# Nanobody substitutions against an actinomycete carrier domain-containing protein

Target, a carrier domain-containing protein from Actinomycetes: MAVDTHEAMRTRVRAKLAHRLREEPGLPWLADTEPLALAGIDSVLLITVVGELEQELGVLLPDNAVLESASIESLAAALIRGERP

Starting nanobody (numbered sequentially along the chain): EVQLAESGGGLVEPGGSLRLSCAASGRTSSINQMGWGRQAPGKQRELVATIKVDGSTIYVDSVKGRFTISRDNAKNTVYLQMNSLKPEDTAVYYCNANFYVTEDYLDRSWGQGTQVTVSS

Modelled complex:
């Protein structure tokens, strides 16, 4: 059985966010496509989460990946496309 | 420690309007944003609207153009004006507030909820 790479990355993003929100794993109340800002996740917290993921995965995301419209889906997609330094 | 108290729910016909209020008390100076969620019977809670300290607002698509969130900072109170209500808007509506605890960690407080019922 092949694991969907996008699904695996979304799960990884959700785990990082849940840790920082001190919330239940998986964040079941937050849809993949909803703006993270709707959930109260501001750019300061998002930069921290993205920075941790960049370090763990060995990739760099463009600066516009942390815009206010960012979602779990858009971050996961950006991480999959991320460039290696 | 932020306490949230909702009010304004009720029974309304389709097409009608209601205005919800949520008063925050306690350590309100640490609030990063306030907002509303809702939970319909048998469904997961969903976020509906949020308002940040700078006054900017964000809505879930299903309520855009019908719901307006606003804030009275002097009273630490947020409002949700709900117009053009539909039966699918029937839910318990919960106020929430996010606040930083120490550094890069957010907590969220939820109110006890107020029932909104839209039926003919």
């Amino acid at each position: 059985m092949a694991v969907d790479t996008h699904e695996a990355m979304r799960t990884r993003v959700r785990a990082k966010l849940a840790h920082r929100l001190r919330e239940e794993p998986g964040l079941p109340w937050l849809a993949d496509t909803e703006p993270l800002a709707l959930a109260g996740i501001d750019s300061v917290l998002l930069i921290t989460v993205v920075g941790e993921l960049e370090q763990e995965l060995g990739v760099l995301l463009p600066d516009n990946a942390v815009l206010e419209s960012a979602s779990i889906e858009s971050l996961a997609a950006a991480l999959i496309r991320g460039e290696r330094p | 420690e932020v306490q949230l108290a909702e009010s304004g729910g009720g029974l309304v016909e389709p097409g009608g309007s209601l205005r919800l209020s949520c008063a925050a008390s306690g350590r309100t100076s640490s609030i990063n944003q306030m907002g509303w969620g809702r939970q319909a019977p048998g469904k997961q809670r969903e976020l509906v609207a949020t308002i940040k300290v700078d006054g900017s607002t964000i809505y879930v698509d299903s309520v855009k153009g019908r719901f307006t969130i606003s804030r009275d900072n002097a009273k630490n109170t947020v409002y949700l004006q709900m117009n053009s209500l539909k039966p699918e808007d029937t839910a318990v509506y919960y106020c929430n507030a996010n606040f930083y605890v120490t550094e890069d960690y957010l907590d969220r407080s939820w109110g006890q909820g107020t029932q909104v019922t839209v039926s003919s």

All structures and effects on binding described here are computational predictions, not measurements.

## Design 1: S56Y + Y100L + Y105W

The binder with S56Y + Y100L + Y105W is predicted to underperform the reference, which at this point is the starting nanobody. In CDR3, L100 loses the hydrogen bond and packing that tyrosine made with target D42. W105 still lies against target H19, R20 and R22 but no longer hydrogen-bonds to H19. In CDR2, Y56 only grazes target E68. The lost polar contacts may outweigh modest gains elsewhere.

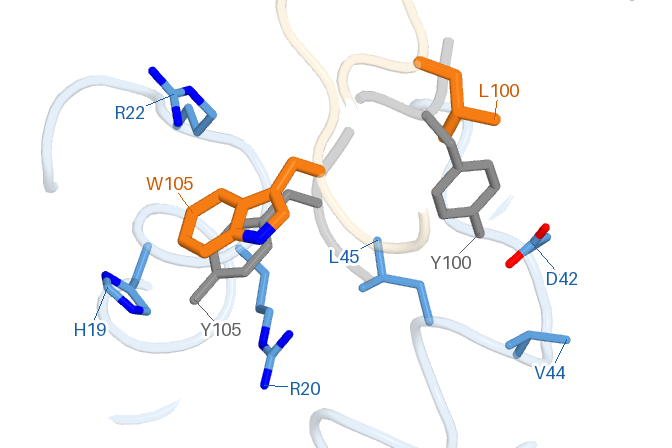
Y105W and Y100L near target H19, R20, R22 and D42, with old side chains gray, new ones orange and target residues blue. In every panel, a dashed line is a polar contact in that particular model; the description keeps to bonds found in a majority of the models.

## Design 2: T50E + Y100E

Predicted binding after T50E + Y100E remains comparable, and the reference stands. E50 in CDR2 rests on target L38 as threonine did. E100 puts a negative charge beside target D42, which should be unfavorable. New packing of binder R108 and W110 on target W29 may compensate.

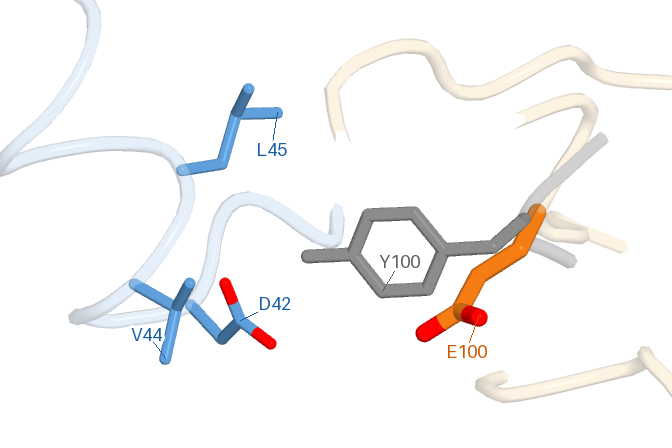
Y100E with target D42, V44 and L45.

## Design 3: Q33D + Y105H

The Q33D + Y105H variant's affinity is estimated to be close to that of the reference, which is retained. The shorter D33 in CDR1 hardly reaches target G40. H105 loses target H19 but keeps a ring against R20 and R22. Binder V101 gains packing on target R22, perhaps offsetting the loss.

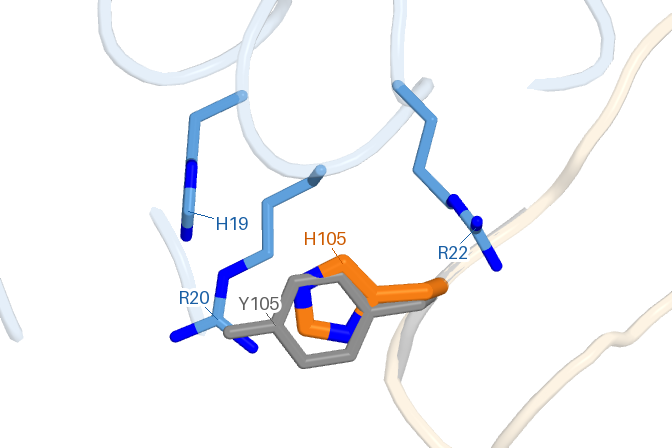
Y105H with target H19, R20 and R22.

## Design 4: N32Y + Y100G + D107E

With N32Y + Y100G + D107E, the binder is expected to bind far worse, and no reliable complex emerges. In the reference, N32 in CDR1 skims target G40 and D42, Y100 bonds to D42, and D107 in CDR3 pairs with target R22. Glycine removes the Y100 side chain and may loosen the loop, but the cause cannot be assigned.

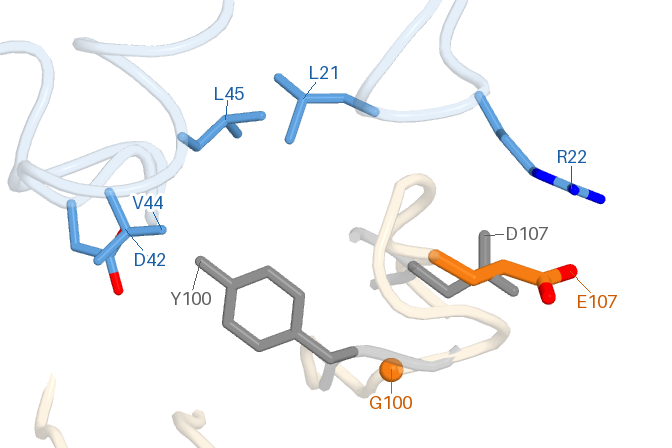
D107E and Y100G near target R22 and D42.

## Design 5: I58V + L106I + D107G

The binder carrying I58V + L106I + D107G is predicted to fall far short of the reference, and its placement is uncertain. Valine shortens the CDR2 side chain covering target A37 and L38. Isoleucine adds β-branching at a CDR3 position that packs on target L21 and L45 and bonds backbone to backbone with R20. Glycine cannot form the salt bridge to target R22. Any of these could contribute.

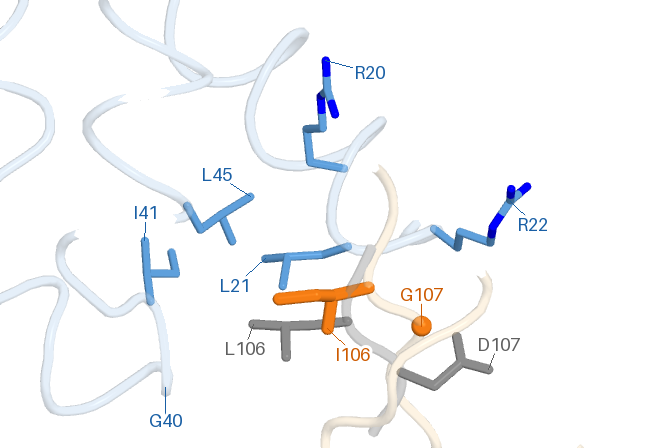
L106I and D107G near target R20, L21, R22 and L45.

## Design 6: L106R + D107E

Modelled binding improves after L106R + D107E, and this design becomes the reference. R106 keeps the backbone bond to target R20 and the packing on L21, while trading L45 for a salt bridge with D42. Arginine plausibly suits this spot because its aliphatic stem can cover a nonpolar surface while its tip reaches an acid. E107 preserves the salt bridge to target R22. The gain comes even though binder Y100 loses its hydrogen bond to target D42 and binder D104 its salt bridge to target R20.

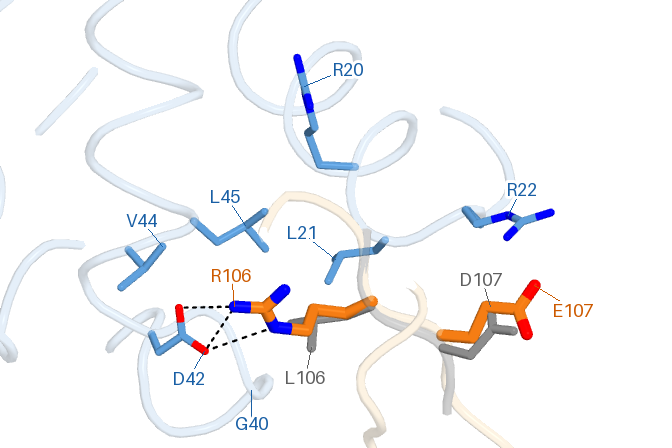
L106R and D107E with target R20, L21, R22, D42 and L45.

## Design 7: K52R + I58Y + R106W

The affinity of the K52R + I58Y + R106W variant is estimated to be lower than that of the reference. In CDR2, R52 keeps the salt bridge to target E68 and adds a bond to the I41 backbone, while Y58 retains its packing and bonds to E68. W106 covers target L21, V44 and L45 but cannot pair with D42. That loss, along with binder Q33's lost bonds to the target A37 and L38 backbone, may outweigh the additions.

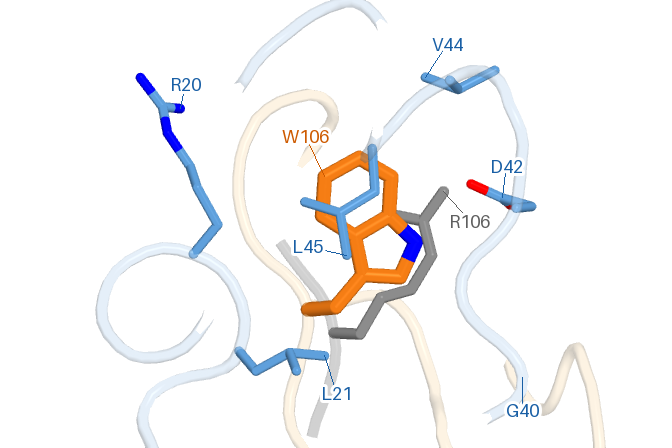
R106W with target L21, D42, V44 and L45.

## Design 8: I58L + N98L + D104Y

If I58L + N98L + D104Y is introduced, the binder is expected to bind equally well, so the reference is unchanged. L58 still covers target A37 and L38, and L98 in CDR3 sits on target G40 as asparagine did. Y104, also in CDR3, keeps its backbone bond to target R20 and exchanges a hydrogen bond with T48 for packing on V44. The main contacts thus survive.

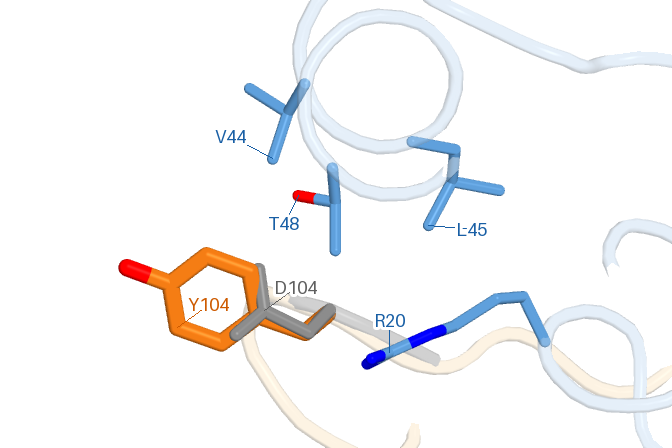
D104Y with target R20, V44 and T48.

## Design 9: Q33E + I58D + Y105L

The binder with Q33E + I58D + Y105L is predicted to underperform the reference by a wide margin, with no dependable binding geometry. Glutamate lacks the amide donor with which Q33 can bond to the target A37 and L38 backbone. D58 would bring charge to the same nonpolar residues, and L105 cannot supply tyrosine's hydrogen bond to target H19. All three are plausible liabilities.

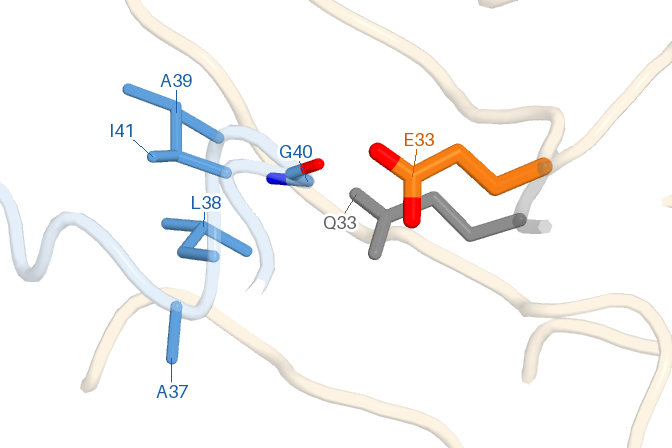
Q33E with target A37, L38 and G40.

## Design 10: T50S + D104G + R108M

Computed binding improves after T50S + D104G + R108M, making this the new reference. S50 stays against target L38 and adds a hydrogen bond to its backbone. G104 loses target T48 but keeps the bond to R20, which needs no side chain. In CDR3, M108 gives up arginine's bond to the target A39 backbone and packs on E23 and W29, while binder N98 picks up a bond to A39. A flexible, nonpolar methionine may suit the tryptophan surface, although its share of the gain is not isolated.

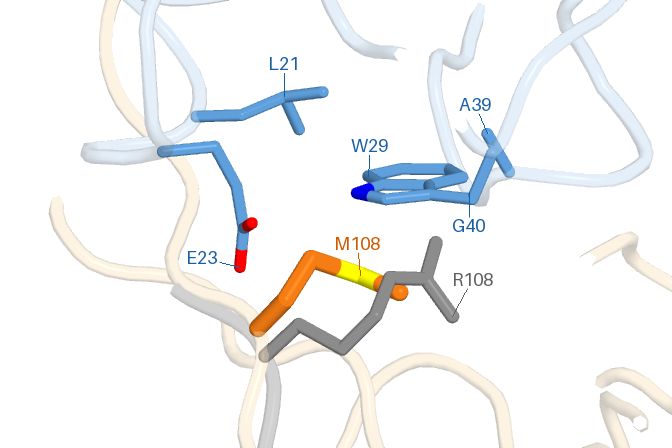
R108M with target E23, W29 and A39.

## Design 11: S50N + Y105K

The S50N + Y105K variant's estimated affinity is far lower than that of the reference, and the complex cannot be modelled with confidence. Asparagine alters the fit where serine bonded to target L38. Lysine removes the ring lying on target H19 and R20 and would bring positive charge near R20 and R22, where repulsion is plausible.

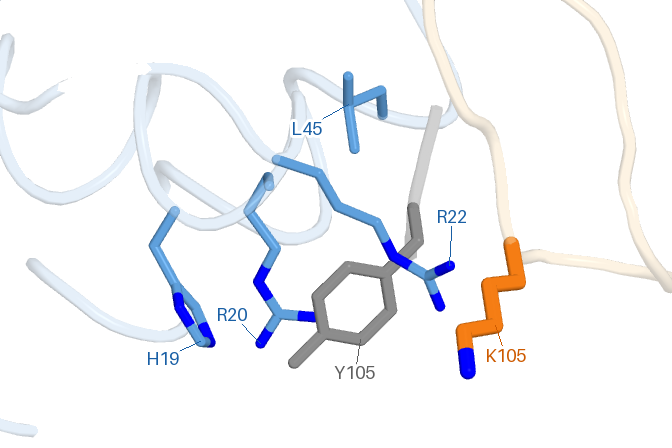
Y105K laid onto the earlier design's pose, with target H19, R20 and R22.

## Design 12: N32E + S50G + N98L

With N32E + S50G + N98L, the binder is expected to bind better, and it replaces the reference. The substituted positions do not explain this, since each loses contact. E32 has no stable partner, G50 scarcely meets target L38, and L98 stays on target G40 without the bond to A39. Binder R106 also loses its salt bridge to target D42. However, binder Q33 regains packing on target G40, and framework Q44 and L47 gain hydrogen bonds with target P28 and E34, respectively. The nanobody may simply seat better.

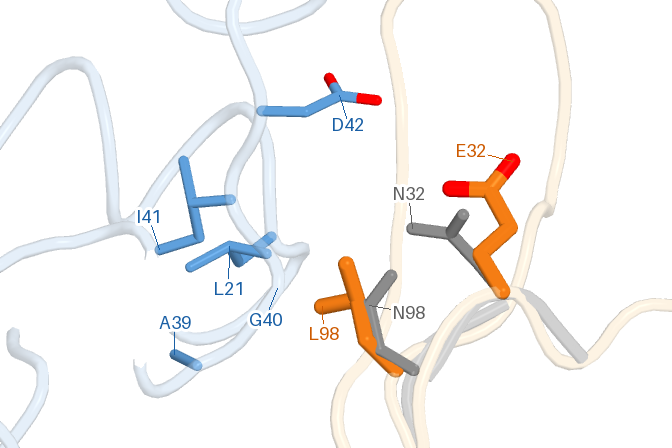
N98L and N32E near target A39, G40 and D42.

## Design 13: I58M + E107D

The binder carrying I58M + E107D is predicted to perform far below the reference, and it docks differently. M58 meets target P25 and W29 instead of A37 and L38. Position 107, previously in faint contact with target L21 and R22, now bonds to target T33. These contacts reflect the altered pose and do not reveal which substitution causes it.

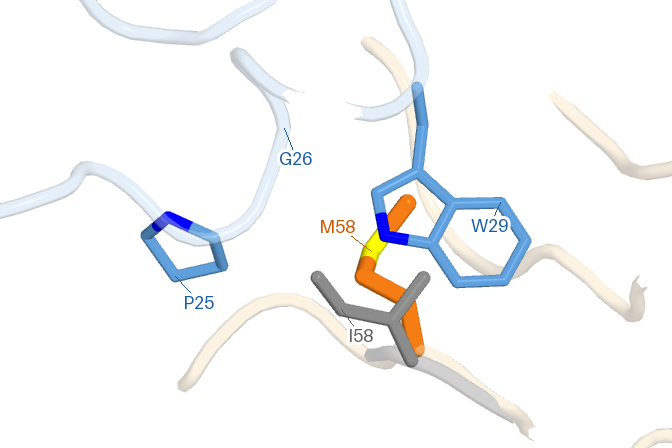
I58M with target P25, G26 and W29, the old binder laid onto the new pose.

## Design 14: V101W + R106F

Predicted binding deteriorates sharply after V101W + R106F, leaving no credible pose. In the reference, V101 in CDR3 touches target R22, and R106 lies on target L45 while bonding to the R20 backbone. Two bulky rings may be more than this part of the interface can accommodate.

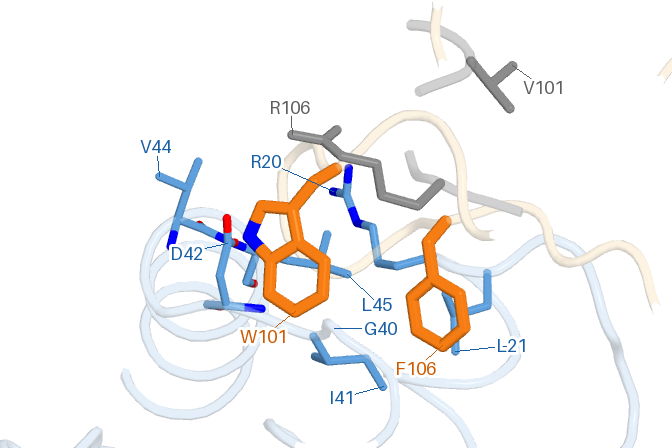
R106F and V101W laid onto the earlier design's pose, with target R20, L21 and L45.

## Design 15: G104D + Y105L

The G104D + Y105L variant's affinity is estimated to be lower than that of the reference. D104 keeps the backbone bond to target R20 and restores contact with T48. L105 still touches target R20 and R22 but loses both packing and hydrogen bonding with H19. This is the more visible cost, although aspartate may also contribute.

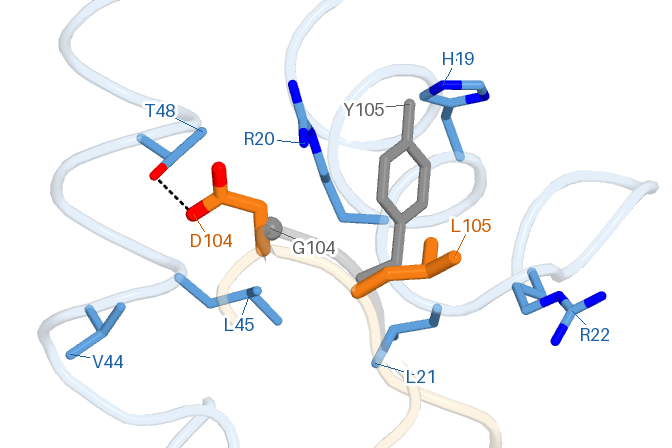
Y105L and G104D with target H19, R20, R22 and T48.

## Design 16: K52R + L98F + Y105W

If K52R + L98F + Y105W is introduced, the binder is expected to bind far worse. R52 forms a salt bridge with target E68, and F98 extends its packing from target G40 to A39. W105, however, loses the hydrogen bond to target H19 and the packing on R22. The contacts that binder Q33, Q44 and L47 gained in design 12 also disappear, suggesting that the larger side chains disturb the overall fit.

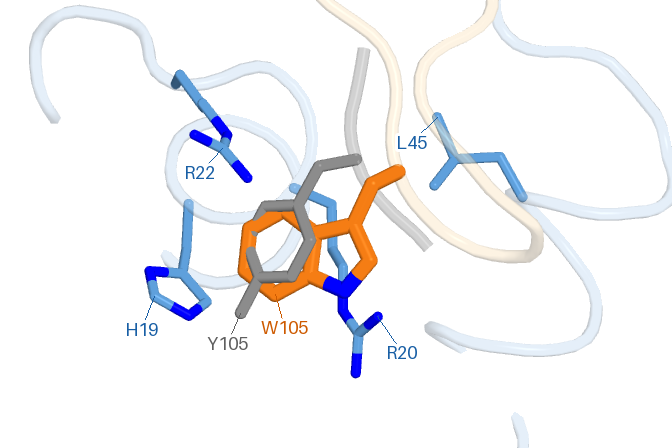
Y105W with target H19, R20 and R22.

## Final design

Design 12 is the best overall and is predicted to bind far better than the starting nanobody, with a confidently modelled interface. It carries N32E + T50G + N98L + D104G + L106R + D107E + R108M.

Final sequence: EVQLAESGGGLVEPGGSLRLSCAASGRTSSIEQMGWGRQAPGKQRELVAGIKVDGSTIYVDSVKGRFTISRDNAKNTVYLQMNSLKPEDTAVYYCNALFYVTEGYREMSWGQGTQVTVSS

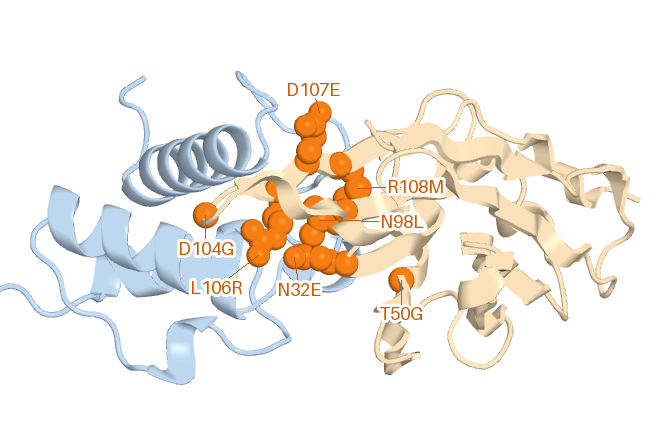
The final complex, with the target pale blue, the binder pale orange and side chains that differ from the start as orange spheres.

## What the predictions favor

Because substitutions were always combined, preferences at individual positions are inferences.

Along target H19 to R22, the predictions favor CDR3 backbone hydrogen bonds from positions 104 and 106 to R20, with V101 against R22. Tyrosine at 105 is the only residue tried there that hydrogen-bonds to target H19. Histidine appears tolerable, whereas every design with tryptophan, leucine or lysine there fares worse. Glycine suffices at 104. Arginine is favored at 106, although its salt bridge to target D42 does not persist in the final design.

Target W29 and A37 to G40 are best met by mostly uncharged side chains. Binder Q33 bonds to the target backbone, isoleucine or leucine at 58 covers A37 and L38, L98 rests on G40, and a small residue fits at 50. Binder M108 and framework R45, L47 and W110 pack around target W29, while framework Q44 and L47 add hydrogen bonds involving backbone atoms.

The predictions argue against charge at 58, positive charge at 105, and added aromatic bulk at 101 and 106. Extra salt bridges do not reliably help, and the favored changes preserve the backbone bonds to target R20 and the packing around W29 and L38.